Q: How does a minibinder grip a site made mostly of loops, where acidic side chains and exposed backbone lie among a few hydrophobic residues? The target is a DUF3828 domain-containing protein from Alphaproteobacteria.

Target sequence: MIARRTMGLALALLLASPPVMAQGGTPQAFLEAIYRPYATKGFKGTDYDKTERYFAPPLREAMEKDYAEAKKRNEVPKLDGDPFIDAQDWEITNVSVSAWVTGANTAMGVATFTNFGKPVRVTLELVSTPAGWRITEIKAPSGSLRKLFKLT

Starting binder: MKGKLEIEVTEDKAVVKYYDEETGRLFKLEVPASGSPPKYRPGSQYLLDKEGRRLPVPKEDAKKILEELEKSPEADLPLIKRAMKRLKRLI

A model of the two together, with the target as the first chain:
Amino acid sequence: MIARRTMGLALALLLASPPVMAQGGTPQAFLEAIYRPYATKGFKGTDYDKTERYFAPPLREAMEKDYAEAKKRNEVPKLDGDPFIDAQDWEITNVSVSAWVTGANTAMGVATFTNFGKPVRVTLELVSTPAGWRITEIKAPSGSLRKLFKLT
Amino acid sequence: MKGKLEIEVTEDKAVVKYYDEETGRLFKLEVPASGSPPKYRPGSQYLLDKEGRRLPVPKEDAKKILEELEKSPEADLPLIKRAMKRLKRLI
Repeated sequence: MIARRTMGLALALLLASPPVMAQGGTPQAFLEAIYRPYATKGFKGTDYDKTERYFAPPLREAMEKDYAEAKKRNEVPKLDGDPFIDAQDWEITNVSVSAWVTGANTAMGVATFTNFGKPVRVTLELVSTPAGWRITEIKAPSGSLRKLFKLT
Repeated sequence: MKGKLEIEVTEDKAVVKYYDEETGRLFKLEVPASGSPPKYRPGSQYLLDKEGRRLPVPKEDAKKILEELEKSPEADLPLIKRAMKRLKRLI
């Protein structure tokens, strides 16, 4: 009597929950993981200097070179603010992230949010890598990361 | 650390400066009310040396400047509280 109910429920549960794995590997999920913490009280900021977590070549390599040269010379690096939010301090609300595939291994993303009551829009260019999605460009009101590191 | 603290606060920003008389270095921190970085992309938080180089702020300097801000009459102003939070990240 118990066996005839268990079989139907197991199949329905498997069919009802397929999107979780797909969302884990999407450009949307990648960007959501970056932006969601900013709405959390006590968040200290993204460790964007750990470039392998977020960026792809040639941008990653240009950033690493600049950081190493600045450290060697005991000087401030070219990027001295959080590029994801275009800010050096924050009180962020109304976070919205959208991403969409643009080619076989490329995507675009847009993040919008309010920082200290002011609207901000950030655009991201992404590439799929064996390690997951990675960033090739950030454009914010203050400028382009590729331009900052002389890649364009 | 021997020097002079200068604080300017407007509706749009706070500017904190500390001149270290022993080293001749100028600490500068700008805190815009909006949180946006300055117009030029390198940040607004550094030591300026006599040759005009922008140096990272050492932990010991950040700690002393934070102590001076905490004693200042401006310590309870919202933008100065934000300046102190940014200094705490360096410590």

A: It has to replace the water around those polar groups with hydrogen bonds of its own, while covering nonpolar surface. All structures and binding changes here are computed from modelled interfaces, not measured.

Q: The first step mutates two binder loop residues, Y40→N and R41→W. What happens?

A: The pair is predicted to strengthen binding and becomes the working design. R41 only grazes the target, whereas W41 lies against target L79, L145, L148 and the A140–G143 stretch, and hydrogen-bonds to D86. An indole suits such a patch, being broad and hydrophobic with one polar NH. N40 adds a backbone bond to target S142 that Y40 lacks, so the credit is shared.

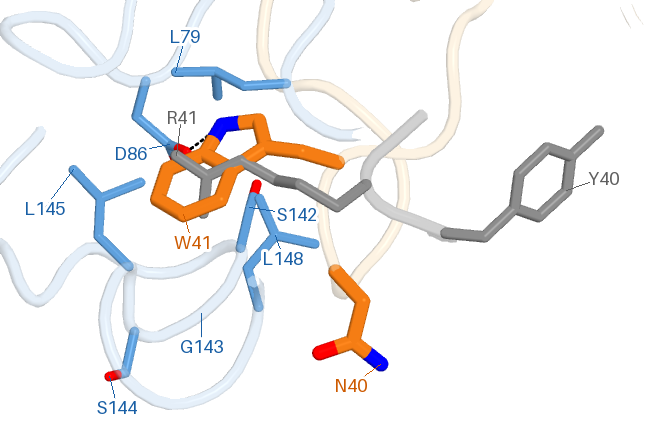
R41→W and Y40→N near target L79, D86, S142 and L145, with old side chains gray, new ones orange and target residues blue. Dashes in these pictures mark polar contacts in a single prediction; only those that persist from model to model count as bonds in the text.

Q: What about L55→E with R82→K?

A: This ranks far worse, with no reliable pose. L55 only brushes the target, but R82, in the binder's second helix, forms a salt bridge with target D89 and rests on F116. Lysine keeps the charge without the flat guanidinium, which may matter, though E55 could also be responsible.

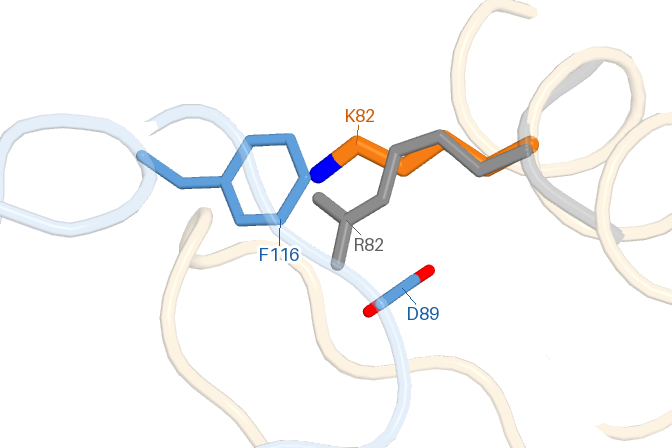
R82→K beside target D89 and F116, laid onto the earlier pose.

Q: And S34→Q, G43→A and R86→P?

A: They are predicted to weaken binding. Positions 34 and 43 remain marginal, while P86 loses the arginine's packing on target D89 and may distort its helix. A new backbone bond from binder P38 to target Q88 does not compensate.

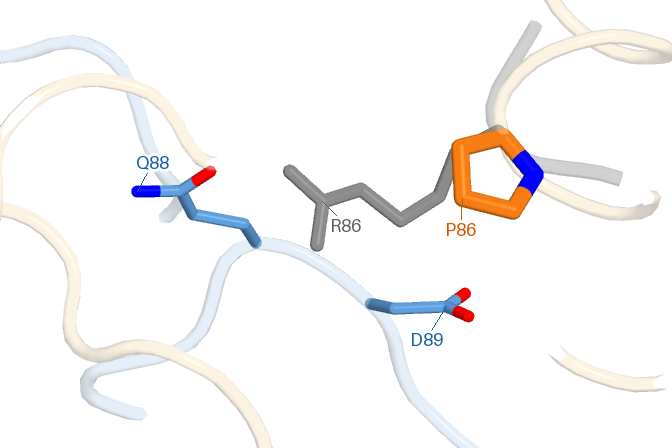
R86→P near target Q88 and D89.

Q: How do P37→E and R82→W fare?

A: They rank far worse, and the model cannot place the binder confidently. P37 sits against target D86 and Q88, where a glutamate might be repelled by the aspartate. Tryptophan, meanwhile, cannot reproduce R82's salt bridge.

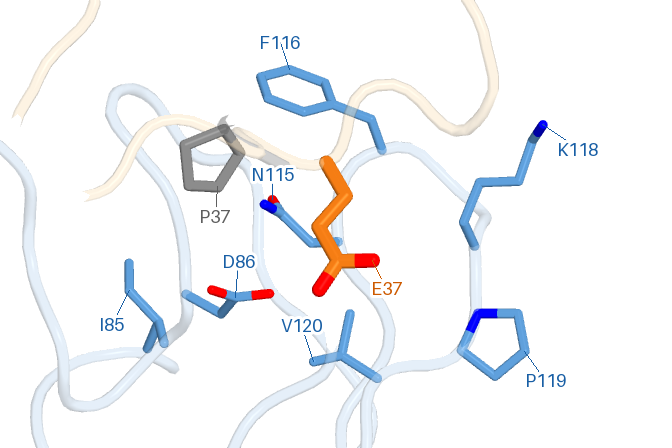
P37→E near target D86, N115 and F116, laid onto the earlier pose.

Q: Suppose two serines turn acidic, S34→D and S44→E?

A: The variant ranks worse. D34 turns a glancing contact into a salt bridge with target K118, but position 44 trades its hydrogen bond to Q88 for contacts with D80. Putting like charges together there may outweigh the gain.

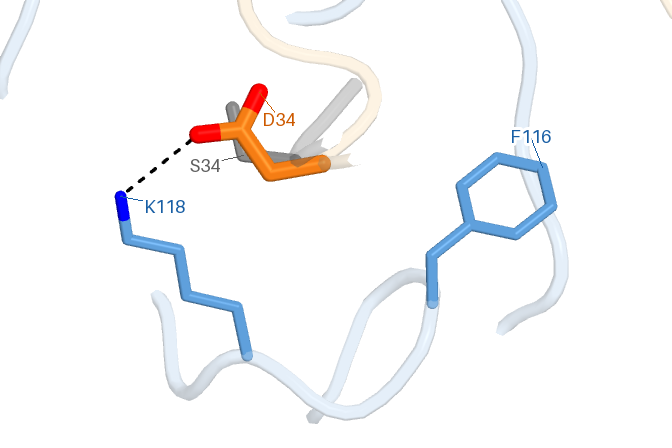
S34→D beside target F116 and K118.

Q: What do P37→F and G43→Q do?

A: Together they are predicted to strengthen binding, and both join the working design. F37 extends proline's footprint to target D80, G81 and A87 and adds a backbone bond to D86; its ring plausibly fits over the small glycine and alanine. Q43 reaches where glycine cannot, resting on target V76 and hydrogen-bonding to the backbone of V76 and P77.

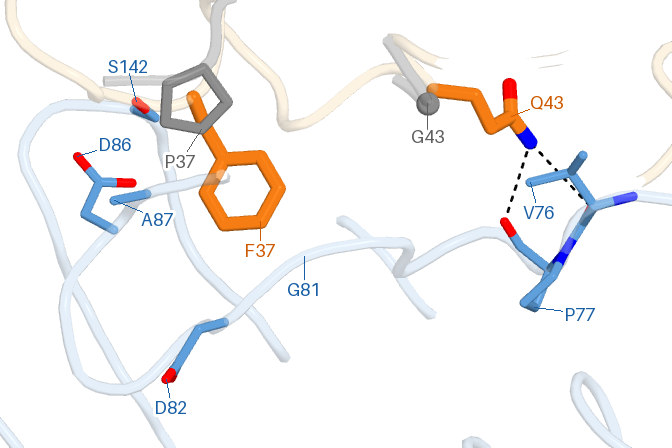
P37→F and G43→Q with target V76, P77, G81, D86 and A87.

Q: What follows from P56→Y with R82→V?

A: The design ranks far worse and has no dependable pose. Tyrosine may crowd the spot where P56 meets target N74 and E75, and valine has neither the reach nor the charge to pair with target D89.

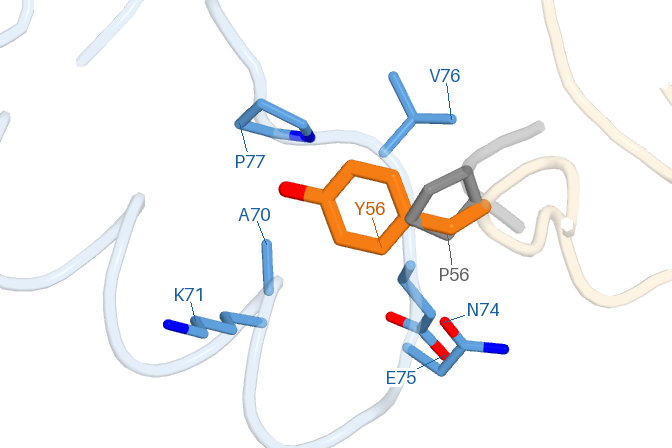
P56→Y near target N74, E75 and V76.

Q: And Y18→I with S36→A?

A: Binding is predicted to weaken. Position 18, in a binder strand, has no lasting target contact either way, and position 36 still skims target D86 and A87. The differences lie elsewhere: Q43 loses its bond to the target V76 backbone, while P56 gains packing on V76.

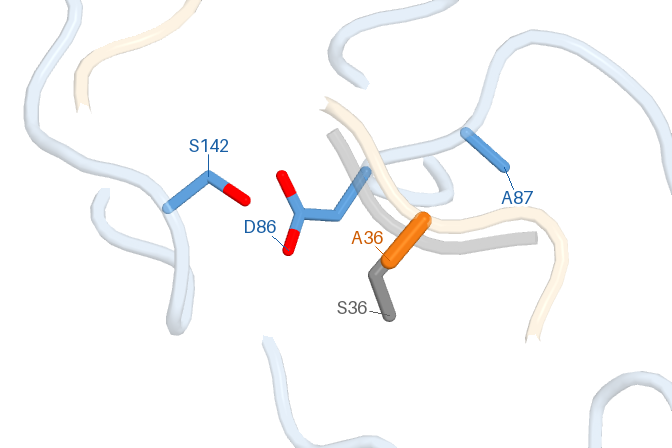
S36→A near target D86, A87 and S142.

Q: How about F37→Q, P56→E and R89→L?

A: These rank far worse, leaving the binding pose uncertain. They remove the ring at 37, put an acid where P56 meets target E75, and replace an arginine that bonds to the target Q88 backbone and leans on W90. Any of these could contribute.

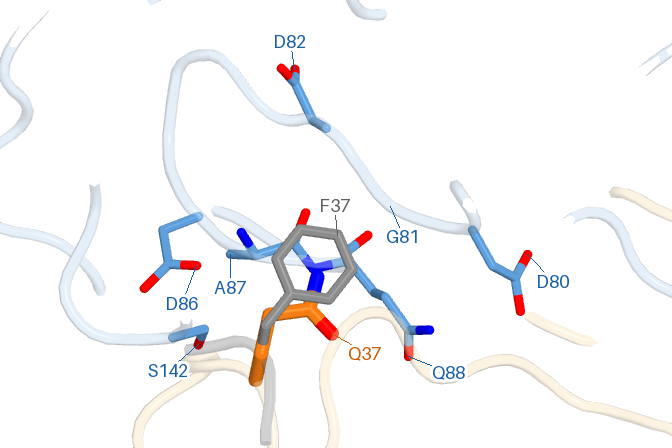
F37→Q among target D80, G81, D86 and Q88.

Q: What if G35→D, F37→V and L55→M come together?

A: That also ranks far worse, without a trustworthy pose. G35 pairs backbone to backbone with target Q88, perhaps in a geometry that aspartate resists, and valine offers less surface than F37. L55 has little contact to lose.

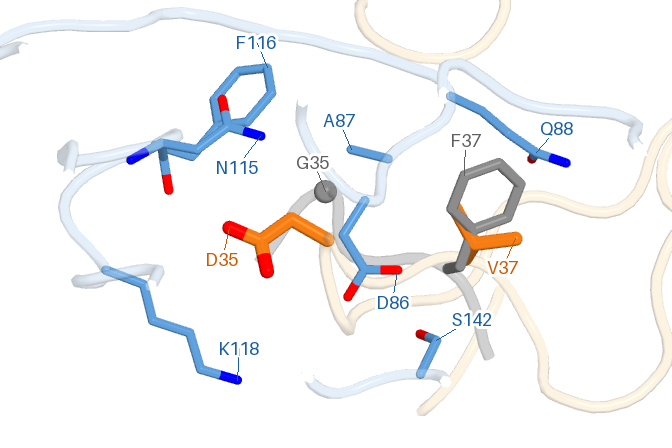
F37→V and G35→D near target D86, A87, Q88 and F116.

Q: What does S36→A do alone?

A: It ranks about the same, and the working design keeps serine. Both residues merely graze target D86, so the hydroxyl seems dispensable.

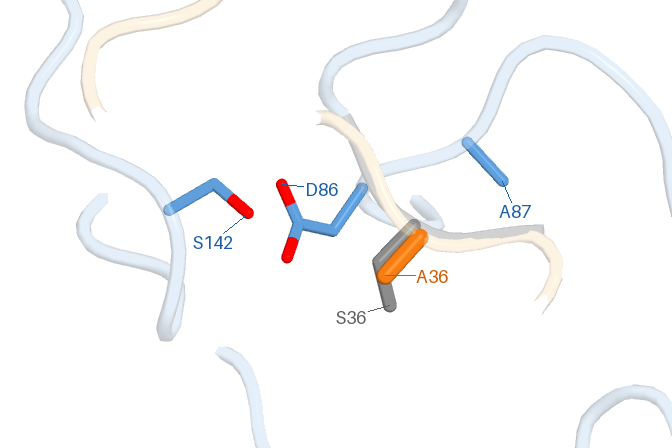
S36→A beside target D86, A87 and S142.

Q: And Y18→I alone?

A: It ranks worse, suggesting that it drives the loss when paired with S36→A. Again Q43 loses its bond to the target V76 backbone. Y18 may support the binding loop from within the binder, but its target contacts offer no explanation.

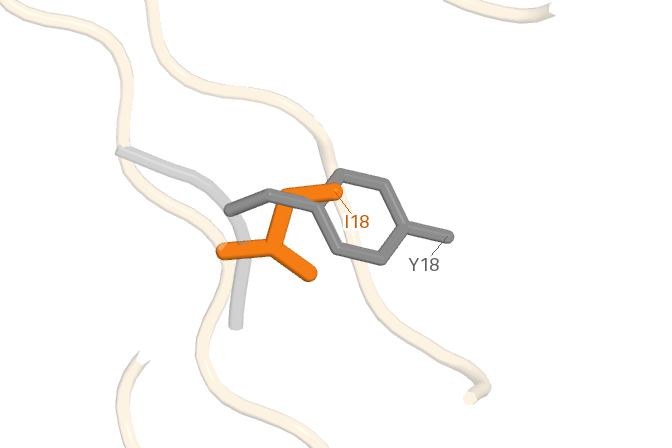
Y18→I, with no target residue close enough to draw.

Q: What comes of P56→V?

A: This single mutation is predicted to strengthen binding and is carried forward. V56 keeps proline's packing on target N74 and E75, extends it to V76, and gains a backbone hydrogen bond with N74. Valine has the backbone NH that proline lacks, a likely source of that bond.

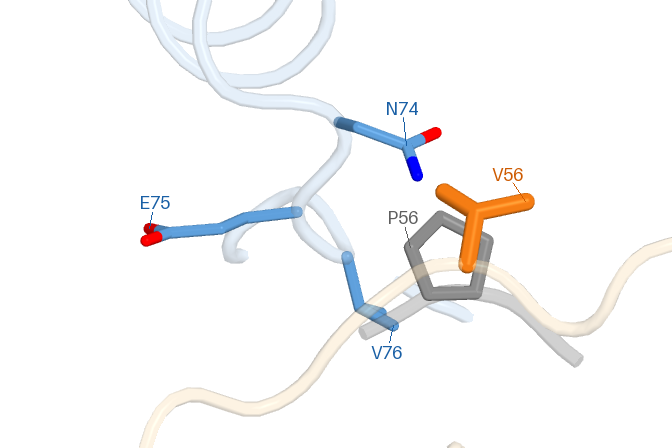
P56→V against target N74, E75 and V76.

Q: How do P32→K, S34→D and P42→E perform?

A: The trio ranks better and enters the working design. D34, previously a peripheral serine, packs on target K118 and makes a backbone bond to N115. K32 just reaches target D89, and position 42 stays marginal. F37 gains target L79 but loses its backbone bond to D86, while W41 gains one to S142. No mutation earns sole credit, especially since D34 also appears in a step that ranks worse.

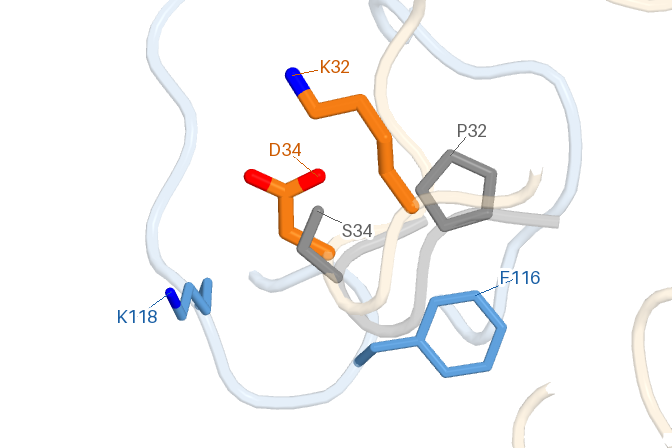
S34→D and P32→K with target F116 and K118.

Q: What about two alanines, F37→A and V56→A?

A: They are predicted to weaken binding. Both positions still make backbone bonds, but A37 no longer covers target L79–D82 or Q88, and A56 loses valine's packing. Backbone bonds apparently cannot replace that side-chain surface.

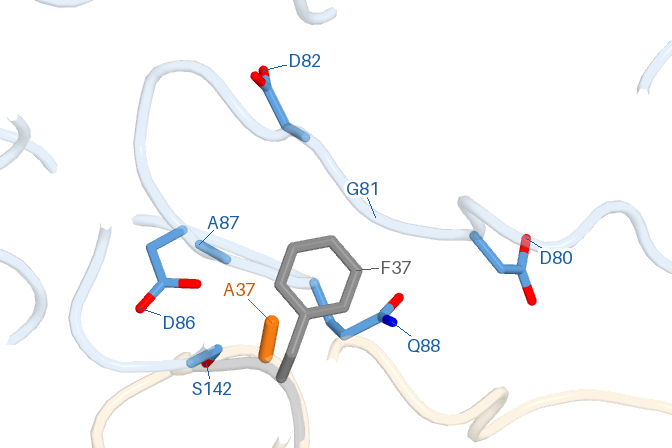
F37→A near target D80, G81, D82 and Q88.

Q: And F37→K, S44→Y and R82→K?

A: The result ranks far worse, and no convincing pose emerges. Lysine might seem suited to the target aspartates around F37, but it lacks the flat ring. The serine bonded to target Q88 and the arginine paired with D89 go too, so the cause is unresolved.

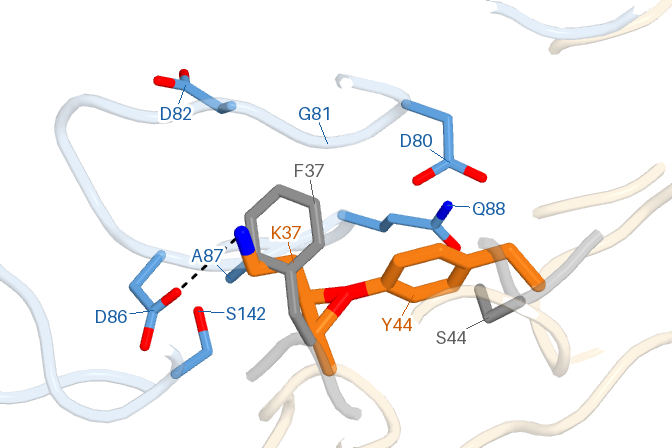
F37→K and S44→Y among target D80, D82, D86 and Q88.

Q: Which design is best overall?

A: The one combining P32→K, S34→D, P37→F, Y40→N, R41→W, P42→E, G43→Q and P56→V. It ranks far better than the start, with a confidently predicted interface.

Final binder: MKGKLEIEVTEDKAVVKYYDEETGRLFKLEVKADGSFPKNWEQSQYLLDKEGRRLVVPKEDAKKILEELEKSPEADLPLIKRAMKRLKRLI

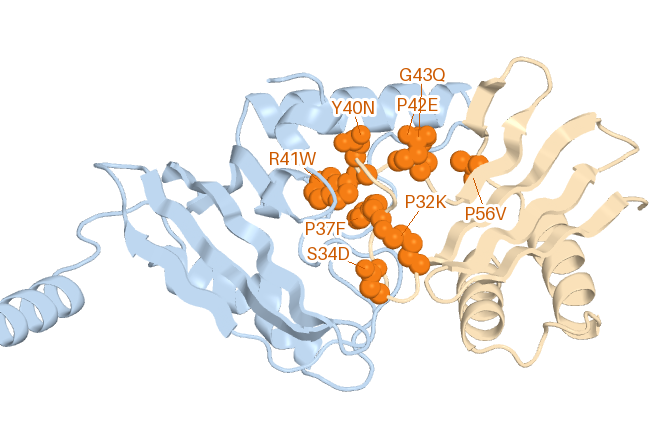
The final complex, target pale blue and binder pale orange, with side chains that differ from the start as orange spheres.

Q: So what does this target want from a binder?

A: The predictions favor aromatics in the binder loop: F37 across target L79–D82 and D86–Q88, and W41 against L79, L145 and L148. They favor hydrogen bonds to exposed target backbone, from G35 to Q88, N40 to S142, Q43 to V76 and P77, R54 to V76, and a compact, hydrophobic V56 to N74. Small, polar S44 serves target Q88, D34 sits by K118, and the helix arginines R82, R86 and R89 engage Q88 and D89.

They argue against replacing Y18 with isoleucine, despite its lack of target contact. Less certainly, since these mutations only occur in combination, they disfavor replacing R82 even with lysine, giving up the ring at 37, putting proline at 86, and placing acids against the target's own.